# Mutations in an antibody Fv against a Shouchella DUF3006 domain-containing protein

Target, whose residues carry no prefix: MMRFKAVVDRIEEDIATITIKDSDTEYEIRKSELPEGSQEGHWLLVEISDGIVKGIEKDLQETEAAKMRIQEKRAKLNTGNKSKFKK

Starting Fv, with heavy (H:) and light (L:) chains each numbered sequentially: VH: EVQLVESGGGLVQPGGSLRLSCATSGYTFSGRYIHWMRQAPGKGLEWVAGIHPNLGTTSHNQRFMDRFTISVDKSTSTAYMQMNSLRAEDTAVYYCARGRGIVTLNLPPPLAVWGQGTLVTVSS VL: DIQMTQSPSSLSASVGDRVTITCRASQDISNNLNWYQQKPGKAPKLLIYYADSLESGVPSRFSGSGSGTDYTLTISSLQPEDFATYYCQQNENTPYTFGQGTKVEIK

Folding the sequences together gives this model.
């Protein structure tokens, strides 16, 4: 069983497209199969075993890290501080 | 149009080797599992193995793991099955297939898109 | 390994007949059961997935039913183009196994 970070790329009607981090792998899955409240730009932890998607959980830490990275880039244009955030 | 085309079958002597190819087009190759099945003449279907090209994850029918290995080449959108130490009972048409596009939690996708198959004959 | 047993192994029927093919799993497969049609010289074609879901483009005369270990493919009114061999397959557990097939002949 392997765990992957993924991001909700888009949601169109009842189908969500999620993209695995550091790859061009996309999965289409019904929105109802995602954790409640999942939205575009949210990060997920996806478990895969024997070719089967076994579980999808929210990755709140990665979601917040992505938001902070954007905020720190805007602040860097003004002040020069760097983000220590990784992932 | 999603297409899968198998090649590399042929006549080989017992103990020999062959590499089968599954050339794919019409979808993002790296994002979907590719499965191999086989069908002996006049017999039923048998699942052999599957591979996710980008994630590198594999699933195997343990009956074949010691002789058959699967791999991918993402730059050519092609999956491979290397078959070694071939025996007469490996004579079959070999198919590759891809699952339905939309995944369902805890369920493997049914095999919706199949190639036309390539024949492997193992005979002295 | 989960064994899949189809019944009957072959049958002959007339155009317009109702045809029923059964598939029994050696253990509960929780509706993870697919049906395929295969004509001579051709690759299998997916008809039914998850026991009762009809694949796009498949005529509505095909239907699937069942649960647990017992599953059924029904053709409500057999047509000449339905001459083929039919296979069930479970994808509950690896290795994913197929039934031995049911040959349907039109007479």
């Amino acid at each position: 069983m392997m765990r992957f970070k993924a991001v909700v790329d888009r949601i169109e009607e009842d189908i969500a497209t999620i993209t695995i981090k550091d790859s061009d792998t996309e999965y289409e899955i019904r929105k109802s199969e995602l954790p409640e409240g999942s939205q575009e730009g949210h990060w997920l932890l996806v478990e895969i075993s024997d070719g089967i998607v076994k579980g999808i959980e929210k990755d709140l830490q990665e979601t917040e890290a992505a938001k902070m990275r954007i905020q720190e880039k805007r602040a860097k244009l003004n002040t020069g501080n760097k983000s220590k955030f990784k992932k | 149009e999603v297409q899968l085309v198998e090649s590399g079958g042929g006549l080989v002597q017992p103990g020999g080797s062959l590499r089968l190819s599954c050339a794919t087009s019409g979808y993002t190759f790296s994002g979907r599992y590719i499965h191999w099945m086989r069908q002996a003449p006049g017999k039923g279907l048998e699942w052999v193995a599957g591979i996710h090209p980008n994630l590198g994850t594999t699933s195997h029918n343990q009956r074949f793991m010691d002789r058959f290995t699967i791999s991918v080449d993402k730059s050519t959108s092609t999956a491979y099955m290397q078959m070694n130490s071939l025996r007469a009972e490996d004579t079959a048409v070999y198919y590759c297939a891809r699952g339905r596009g939309i995944v369902t939690l805890n369920l493997p996708p049914p095999l919706a898109v199949w190639g036309q198959g390539t024949l492997v004959t193992v005979s002295s | 390994d989960i064994q899949m047993t189809q019944s009957p192994s072959s049958l002959s029927a007339s155009v317009g007949d109702r045809v029923t093919i059964t598939c029994r799993a050696s253990q509960d497969i929780s509706n993870n059961l697919n049906w395929y049609q295969q004509k001579p010289g051709k690759a299998p074609k997916l008809l039914i997935y998850y026991a009762d879901s009809l694949e796009s483009g498949v005529p509505s005369r095909f239907s699937g039913s069942g649960s647990g270990t017992d599953y059924t493919l029904t053709i409500s009114s057999l047509q000449p183009e339905d001459f083929a061999t039919y296979y069930c397959q479970q994808n509950e557990n690896t290795p994913y196994t197929f039934g031995q097939g049911t040959k349907v002949e039109i007479k």

All structures, and all gains and losses in binding, were computed rather than measured.

## Round 1

Under H:p.Val103Ile and H:p.Thr104Lys, the predicted interface became much weaker. In CDR-H3, H:Val103 had packed against the target strand at Tyr27 and Ile29 and shared a backbone hydrogen bond with Glu28, while H:Thr104 only grazed Glu33 and Val53. The variant could not be placed reliably, leaving the cause unclear.

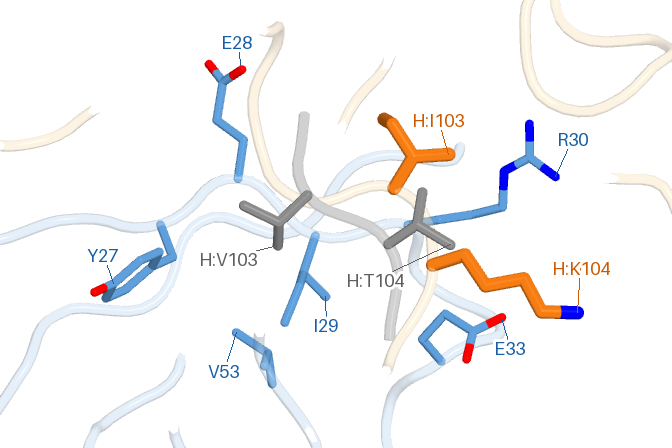
H:p.Val103Ile and H:p.Thr104Lys near Tyr27, Glu28, Ile29 and Glu33, with old side chains gray, new ones orange and target residues blue. Only one of the repeated predictions is pictured each time, with dashes for its possible hydrogen bonds; the discussion ignores those that don't recur across predictions.

## Round 2

The combination H:p.Gly31Phe, H:p.Tyr33Lys and H:p.Asn106His was predicted to be highly unfavorable for binding. In CDR-H1, H:Gly31 had brushed Thr25 and Glu26, and H:Tyr33 had rested on Gly51, hydrogen-bonding to its backbone. H:Asn106 had paired with the Val53 backbone and packed against Lys54. No dependable pose emerged, so the starting design remained the running best.

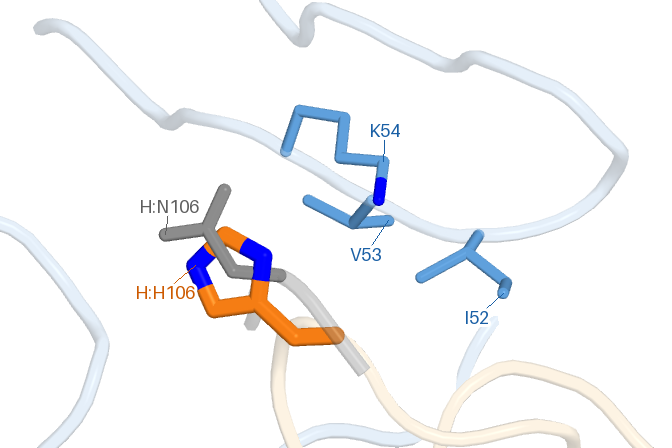
H:p.Asn106His with Ile52, Val53 and Lys54.

## Round 3

When H:p.Gly101Arg, H:p.Val103Ile and H:p.Asn106Gly were modeled, the complex was stabilized, and this variant became the running best. Where glycine had scarcely reached Glu28, H:Arg101 packed against it and formed a salt bridge. The larger H:Ile103 kept valine's contacts and added Val53. H:Gly106 lost the Lys54 packing but preserved the bond to Val53, which needed only backbone atoms. Elsewhere, H:Leu105 gained a backbone hydrogen bond to Glu33, and H:Tyr33 lost its bond to Gly51. Charge pairing and fuller hydrophobic packing plausibly contributed together.

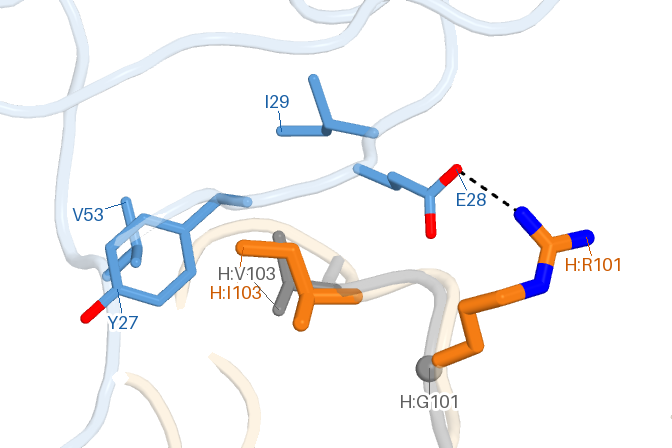
H:p.Val103Ile and H:p.Gly101Arg with Tyr27, Glu28, Ile29 and Val53.

## Round 4

Modeling of H:p.Tyr33Asp with H:p.Thr104Ile placed the variant below the running best. H:Tyr33 had covered Asp50 and Gly51, whereas the short aspartate hardly reached Gly51. H:Ile104 remained peripheral, just grazing Glu33. Replacing an aromatic ring with an acid beside an acidic target loop may have been the main cost.

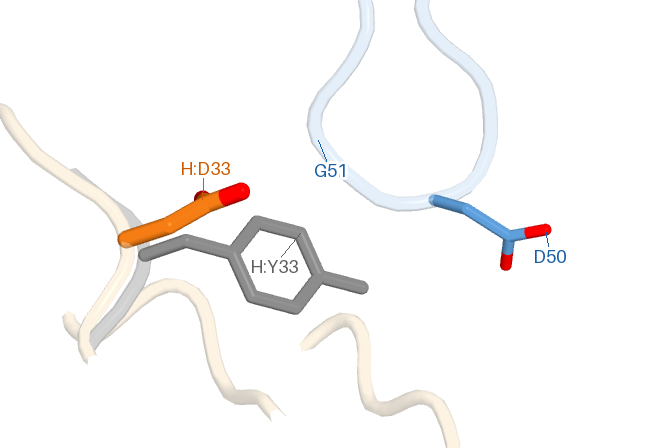
H:p.Tyr33Asp with Asp50 and Gly51.

## Round 5

In the variant carrying H:p.Arg32Ile, H:p.Ile103Met and H:p.Gly106Phe, the binder's predicted hold was far weaker. Isoleucine could not reproduce the salt bridge from H:Arg32 to Glu28, and the other mutations altered both residues that paired backbone to backbone with target strands. Without a trustworthy pose, these effects could not be separated.

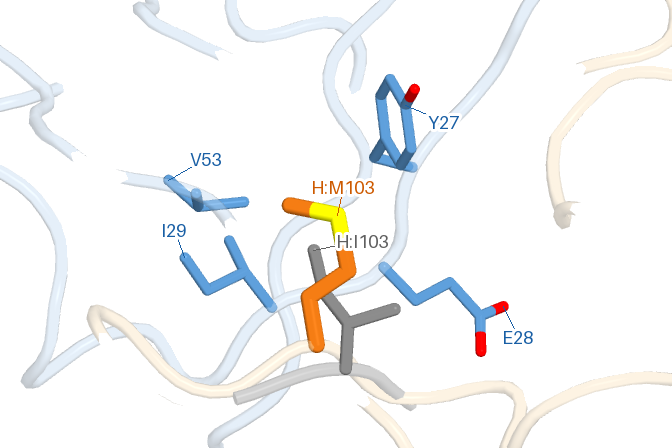
H:p.Ile103Met with Tyr27, Glu28, Ile29 and Val53.

## Round 6

For H:p.Arg101Asp, H:p.Ile103Val and H:p.Thr104Val, the computed verdict was strongly destabilizing for binding. H:Asp101 replaced the salt bridge with a like charge beside Glu28, and H:Val103 no longer reached Val53. H:Val104 made the same marginal contacts as threonine. Repulsion and thinner packing probably both counted against the variant.

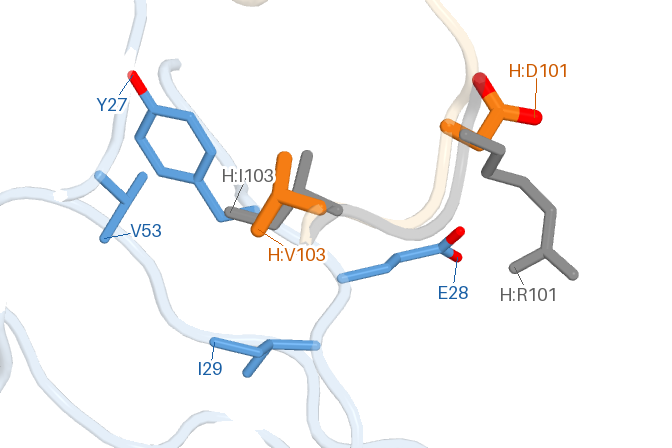
H:p.Ile103Val and H:p.Arg101Asp with Tyr27, Glu28, Ile29 and Val53.

## Round 7

Under H:p.Gly31Tyr and H:p.Asn54Gly, the modeled interface became stronger, and both mutations entered the running best. H:Tyr31 laid its ring against Asp24, Thr25 and Glu26, a stretch that glycine had hardly met. In CDR-H2, H:Gly54 gave up asparagine's hydrogen bonds to Ser23, Asp24 and Thr25, but H:Ser30 gained packing and a backbone hydrogen bond at Asp24. The closer fit of CDR-H1 apparently outweighed the lost bonds.

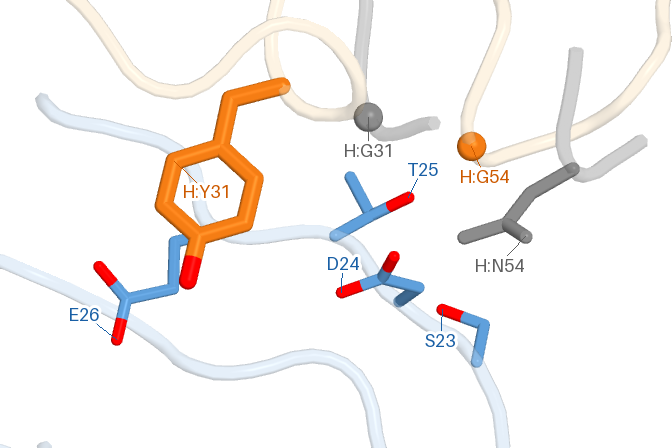
H:p.Gly31Tyr and H:p.Asn54Gly with Ser23, Asp24, Thr25 and Glu26.

## Round 8

The set H:p.Tyr31Ser, H:p.Leu55Lys and H:p.Leu105Phe had a very unfavorable predicted effect on binding. It removed the ring that covered Asp24 to Glu26 and put a charge where H:Leu55 had lightly touched Tyr27 and Ile48. It also enlarged H:Leu105, which had lain along the strand from Val53 to Ile56. Lost packing or crowding could have been responsible, but the pose was too uncertain to tell.

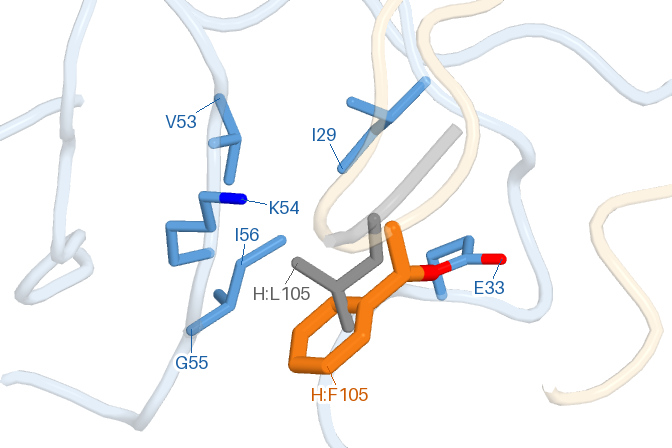
H:p.Leu105Phe with Ile29, Glu33 and Val53 to Ile56.

## Round 9

When H:p.Tyr31Gly and H:p.Gly54Arg were modeled, the complex was greatly destabilized. H:Arg54 reached Phe4 and Thr25, but H:Gly31 kept only faint contacts in place of tyrosine's packing. H:Ser30 lost its packing and backbone hydrogen bond at Asp24, and H:Arg32 lost its salt bridge to Glu28. The new arginine contacts seemingly could not offset this loosening of CDR-H1.

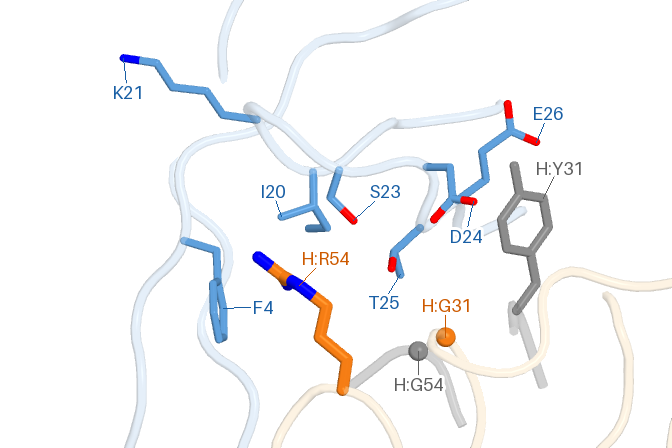
H:p.Gly54Arg and H:p.Tyr31Gly with Phe4 and Ser23 to Glu26.

## Round 10

Calculations on H:p.Gly54Arg, H:p.Ile102Val and H:p.Leu105Ser placed the variant far below the running best. Besides adding bulk near Asp24 and Thr25, the mutations shortened two hydrophobic side chains: H:Ile102, which had packed against Ile15 and Ile29, and H:Leu105, along Val53 to Ile56. Reduced nonpolar contact was a plausible cause, although no reliable pose was available to support it.

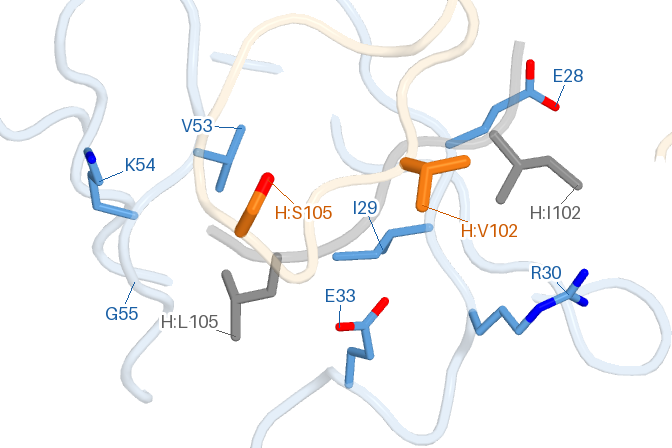
H:p.Leu105Ser and H:p.Ile102Val, with the variant laid onto the earlier pose, near Ile29, Glu33, Val53 and Lys54.

## Round 11

With H:p.Tyr31Asn and H:p.Leu55Tyr, the binder's computed hold was weaker. H:Tyr55 turned leucine's glancing contacts into packing against Phe4, Thr25 and Ile48 and a hydrogen bond to Tyr27. H:Asn31 still met Thr25 and Glu26, and bonded to the Glu26 backbone. However, both it and H:Ser30 lost their grip on Asp24, which perhaps mattered more than the gains.

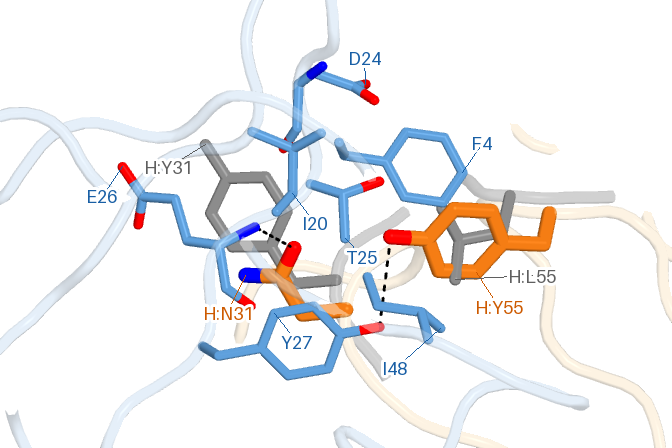
H:p.Leu55Tyr and H:p.Tyr31Asn with Phe4, Asp24 to Tyr27, and Ile48.

## Round 12

The pair H:p.Ile103Leu and H:p.Thr104Lys was predicted to be destabilizing for binding. H:Leu103 kept Tyr27 and the backbone bond to Glu28 but lost Ile29 and Val53, suggesting that the position of the side-chain branch mattered. H:Lys104, like threonine, only skimmed Glu33 and formed no salt bridge.

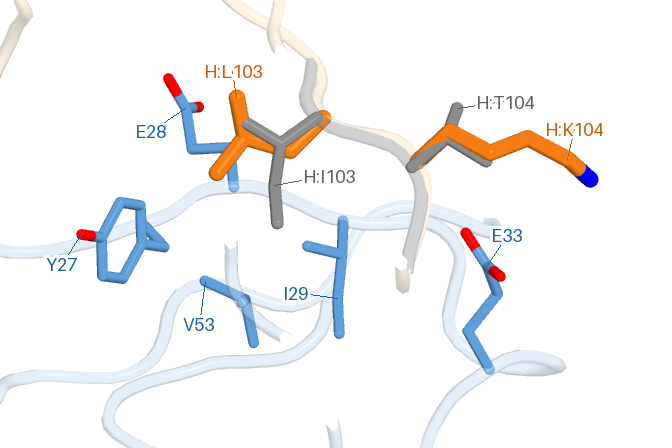
H:p.Ile103Leu and H:p.Thr104Lys with Tyr27, Ile29, Glu33 and Val53.

## Round 13

Under H:p.Ser30Arg and H:p.Ile103Met, the predicted interface became much weaker. H:Arg30 kept the bond to the Asp24 backbone and exchanged serine's packing and side-chain hydrogen bond for a salt bridge. H:Met103 retained all of isoleucine's partners. These contacts did not explain so large a decline.

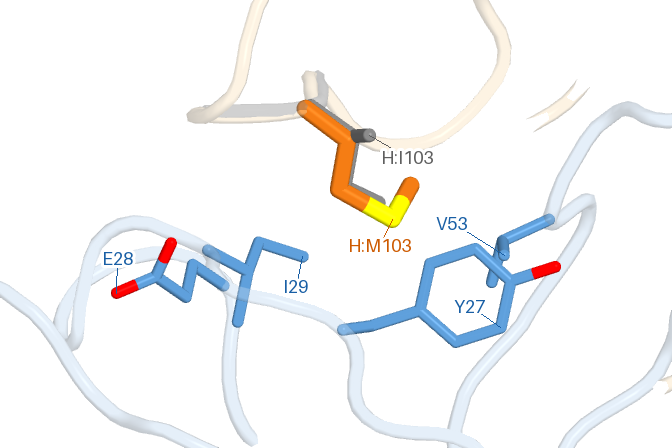
H:p.Ile103Met with Tyr27, Glu28, Ile29 and Val53.

## Round 14

Together, H:p.Tyr33Trp and H:p.Leu105Ile were computed to be favorable for binding and were carried into the running best. Tyrosine had been packing only against Gly51, whereas the larger H:Trp33 also reached Ile52 and hydrogen-bonded to the Gly51 backbone. H:Ile105 traded packing on Gly55 for Glu33 while keeping Val53, Lys54 and Ile56. H:Leu55 and H:Thr57 also closed on Gly51, and framework H:Lys74 formed a salt bridge with Asp24. The benefit may have been spread across these changes.

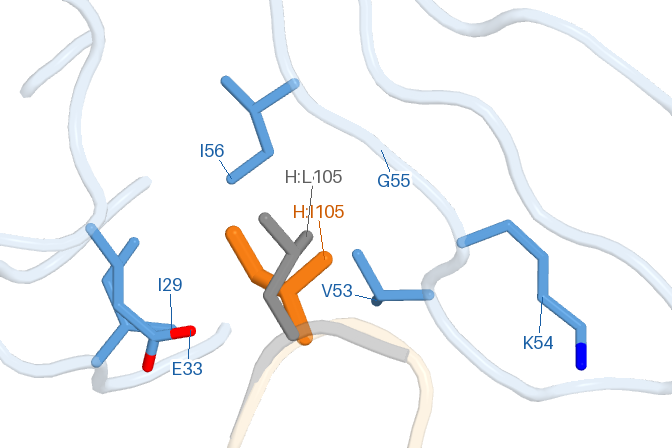
H:p.Leu105Ile with Ile29, Glu33 and Val53 to Ile56.

## Round 15

When H:p.Tyr31Ser, H:p.Trp33Asn and H:p.Gly54Arg were modeled, the complex was severely destabilized. The binder shifted, H:Ser31 only brushed Glu26, and neither H:Asn33 nor H:Arg54 held a steady contact. Removing both CDR-H1 rings probably loosened the grip on the Asp24 and Gly51 loops.

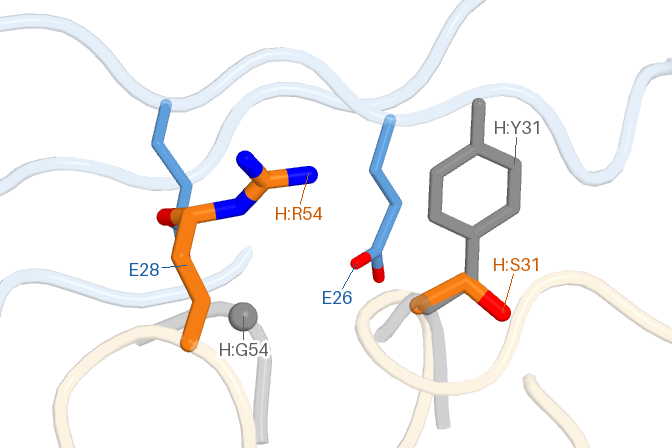
H:p.Gly54Arg and H:p.Tyr31Ser with Glu26 and Glu28, the old binder laid onto the new pose.

## Final design

The overall best came from round 14 and retained the mutations of rounds 3 and 7. It was predicted to bind far better than the starting design, with a confidently modeled interface.

Final sequence: VH: EVQLVESGGGLVQPGGSLRLSCATSGYTFSYRWIHWMRQAPGKGLEWVAGIHPGLGTTSHNQRFMDRFTISVDKSTSTAYMQMNSLRAEDTAVYYCARGRRIITIGLPPPLAVWGQGTLVTVSS VL: DIQMTQSPSSLSASVGDRVTITCRASQDISNNLNWYQQKPGKAPKLLIYYADSLESGVPSRFSGSGSGTDYTLTISSLQPEDFATYYCQQNENTPYTFGQGTKVEIK

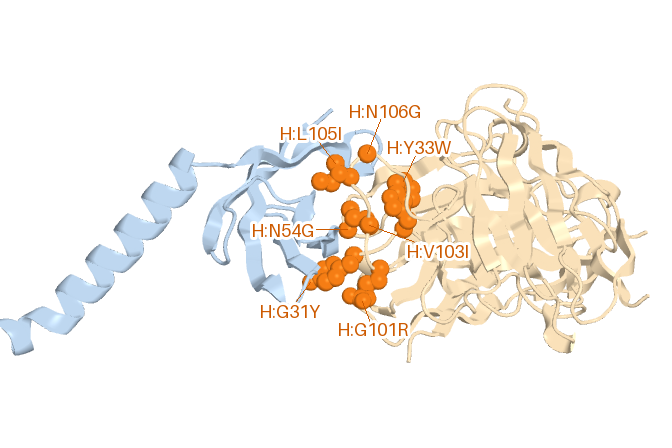
The final complex, with the target pale blue, the binder pale orange and side chains differing from the start as orange spheres.

## What the predictions favored

The predictions favored a hydrophobic CDR-H3 set against the target's strands, with isoleucine at H:102 for Ile15 and Ile29, at H:103 for Tyr27, Ile29 and Val53, and at H:105 for Val53, Lys54 and Ile56. Backbone hydrogen bonds from H:103 to Glu28 and H:106 to Val53 accompanied this packing, and glycine sufficed at H:106.

Acidic Glu28 suited arginines at H:32 and H:101. The target's loops suited aromatic rings, with tyrosine at H:31 over Asp24 to Glu26 and tryptophan at H:33 over Gly51 and Ile52. Small residues at H:30 and H:54 accompanied a close fit around Asp24.

Changes to avoid included an acid facing Glu28, loss of either CDR-H1 ring, arginine at H:54, and leucine or methionine at H:103. Mutating the peripheral H:104 never accompanied a gain. Because every round combined mutations, these preferences remained inferences about individual positions.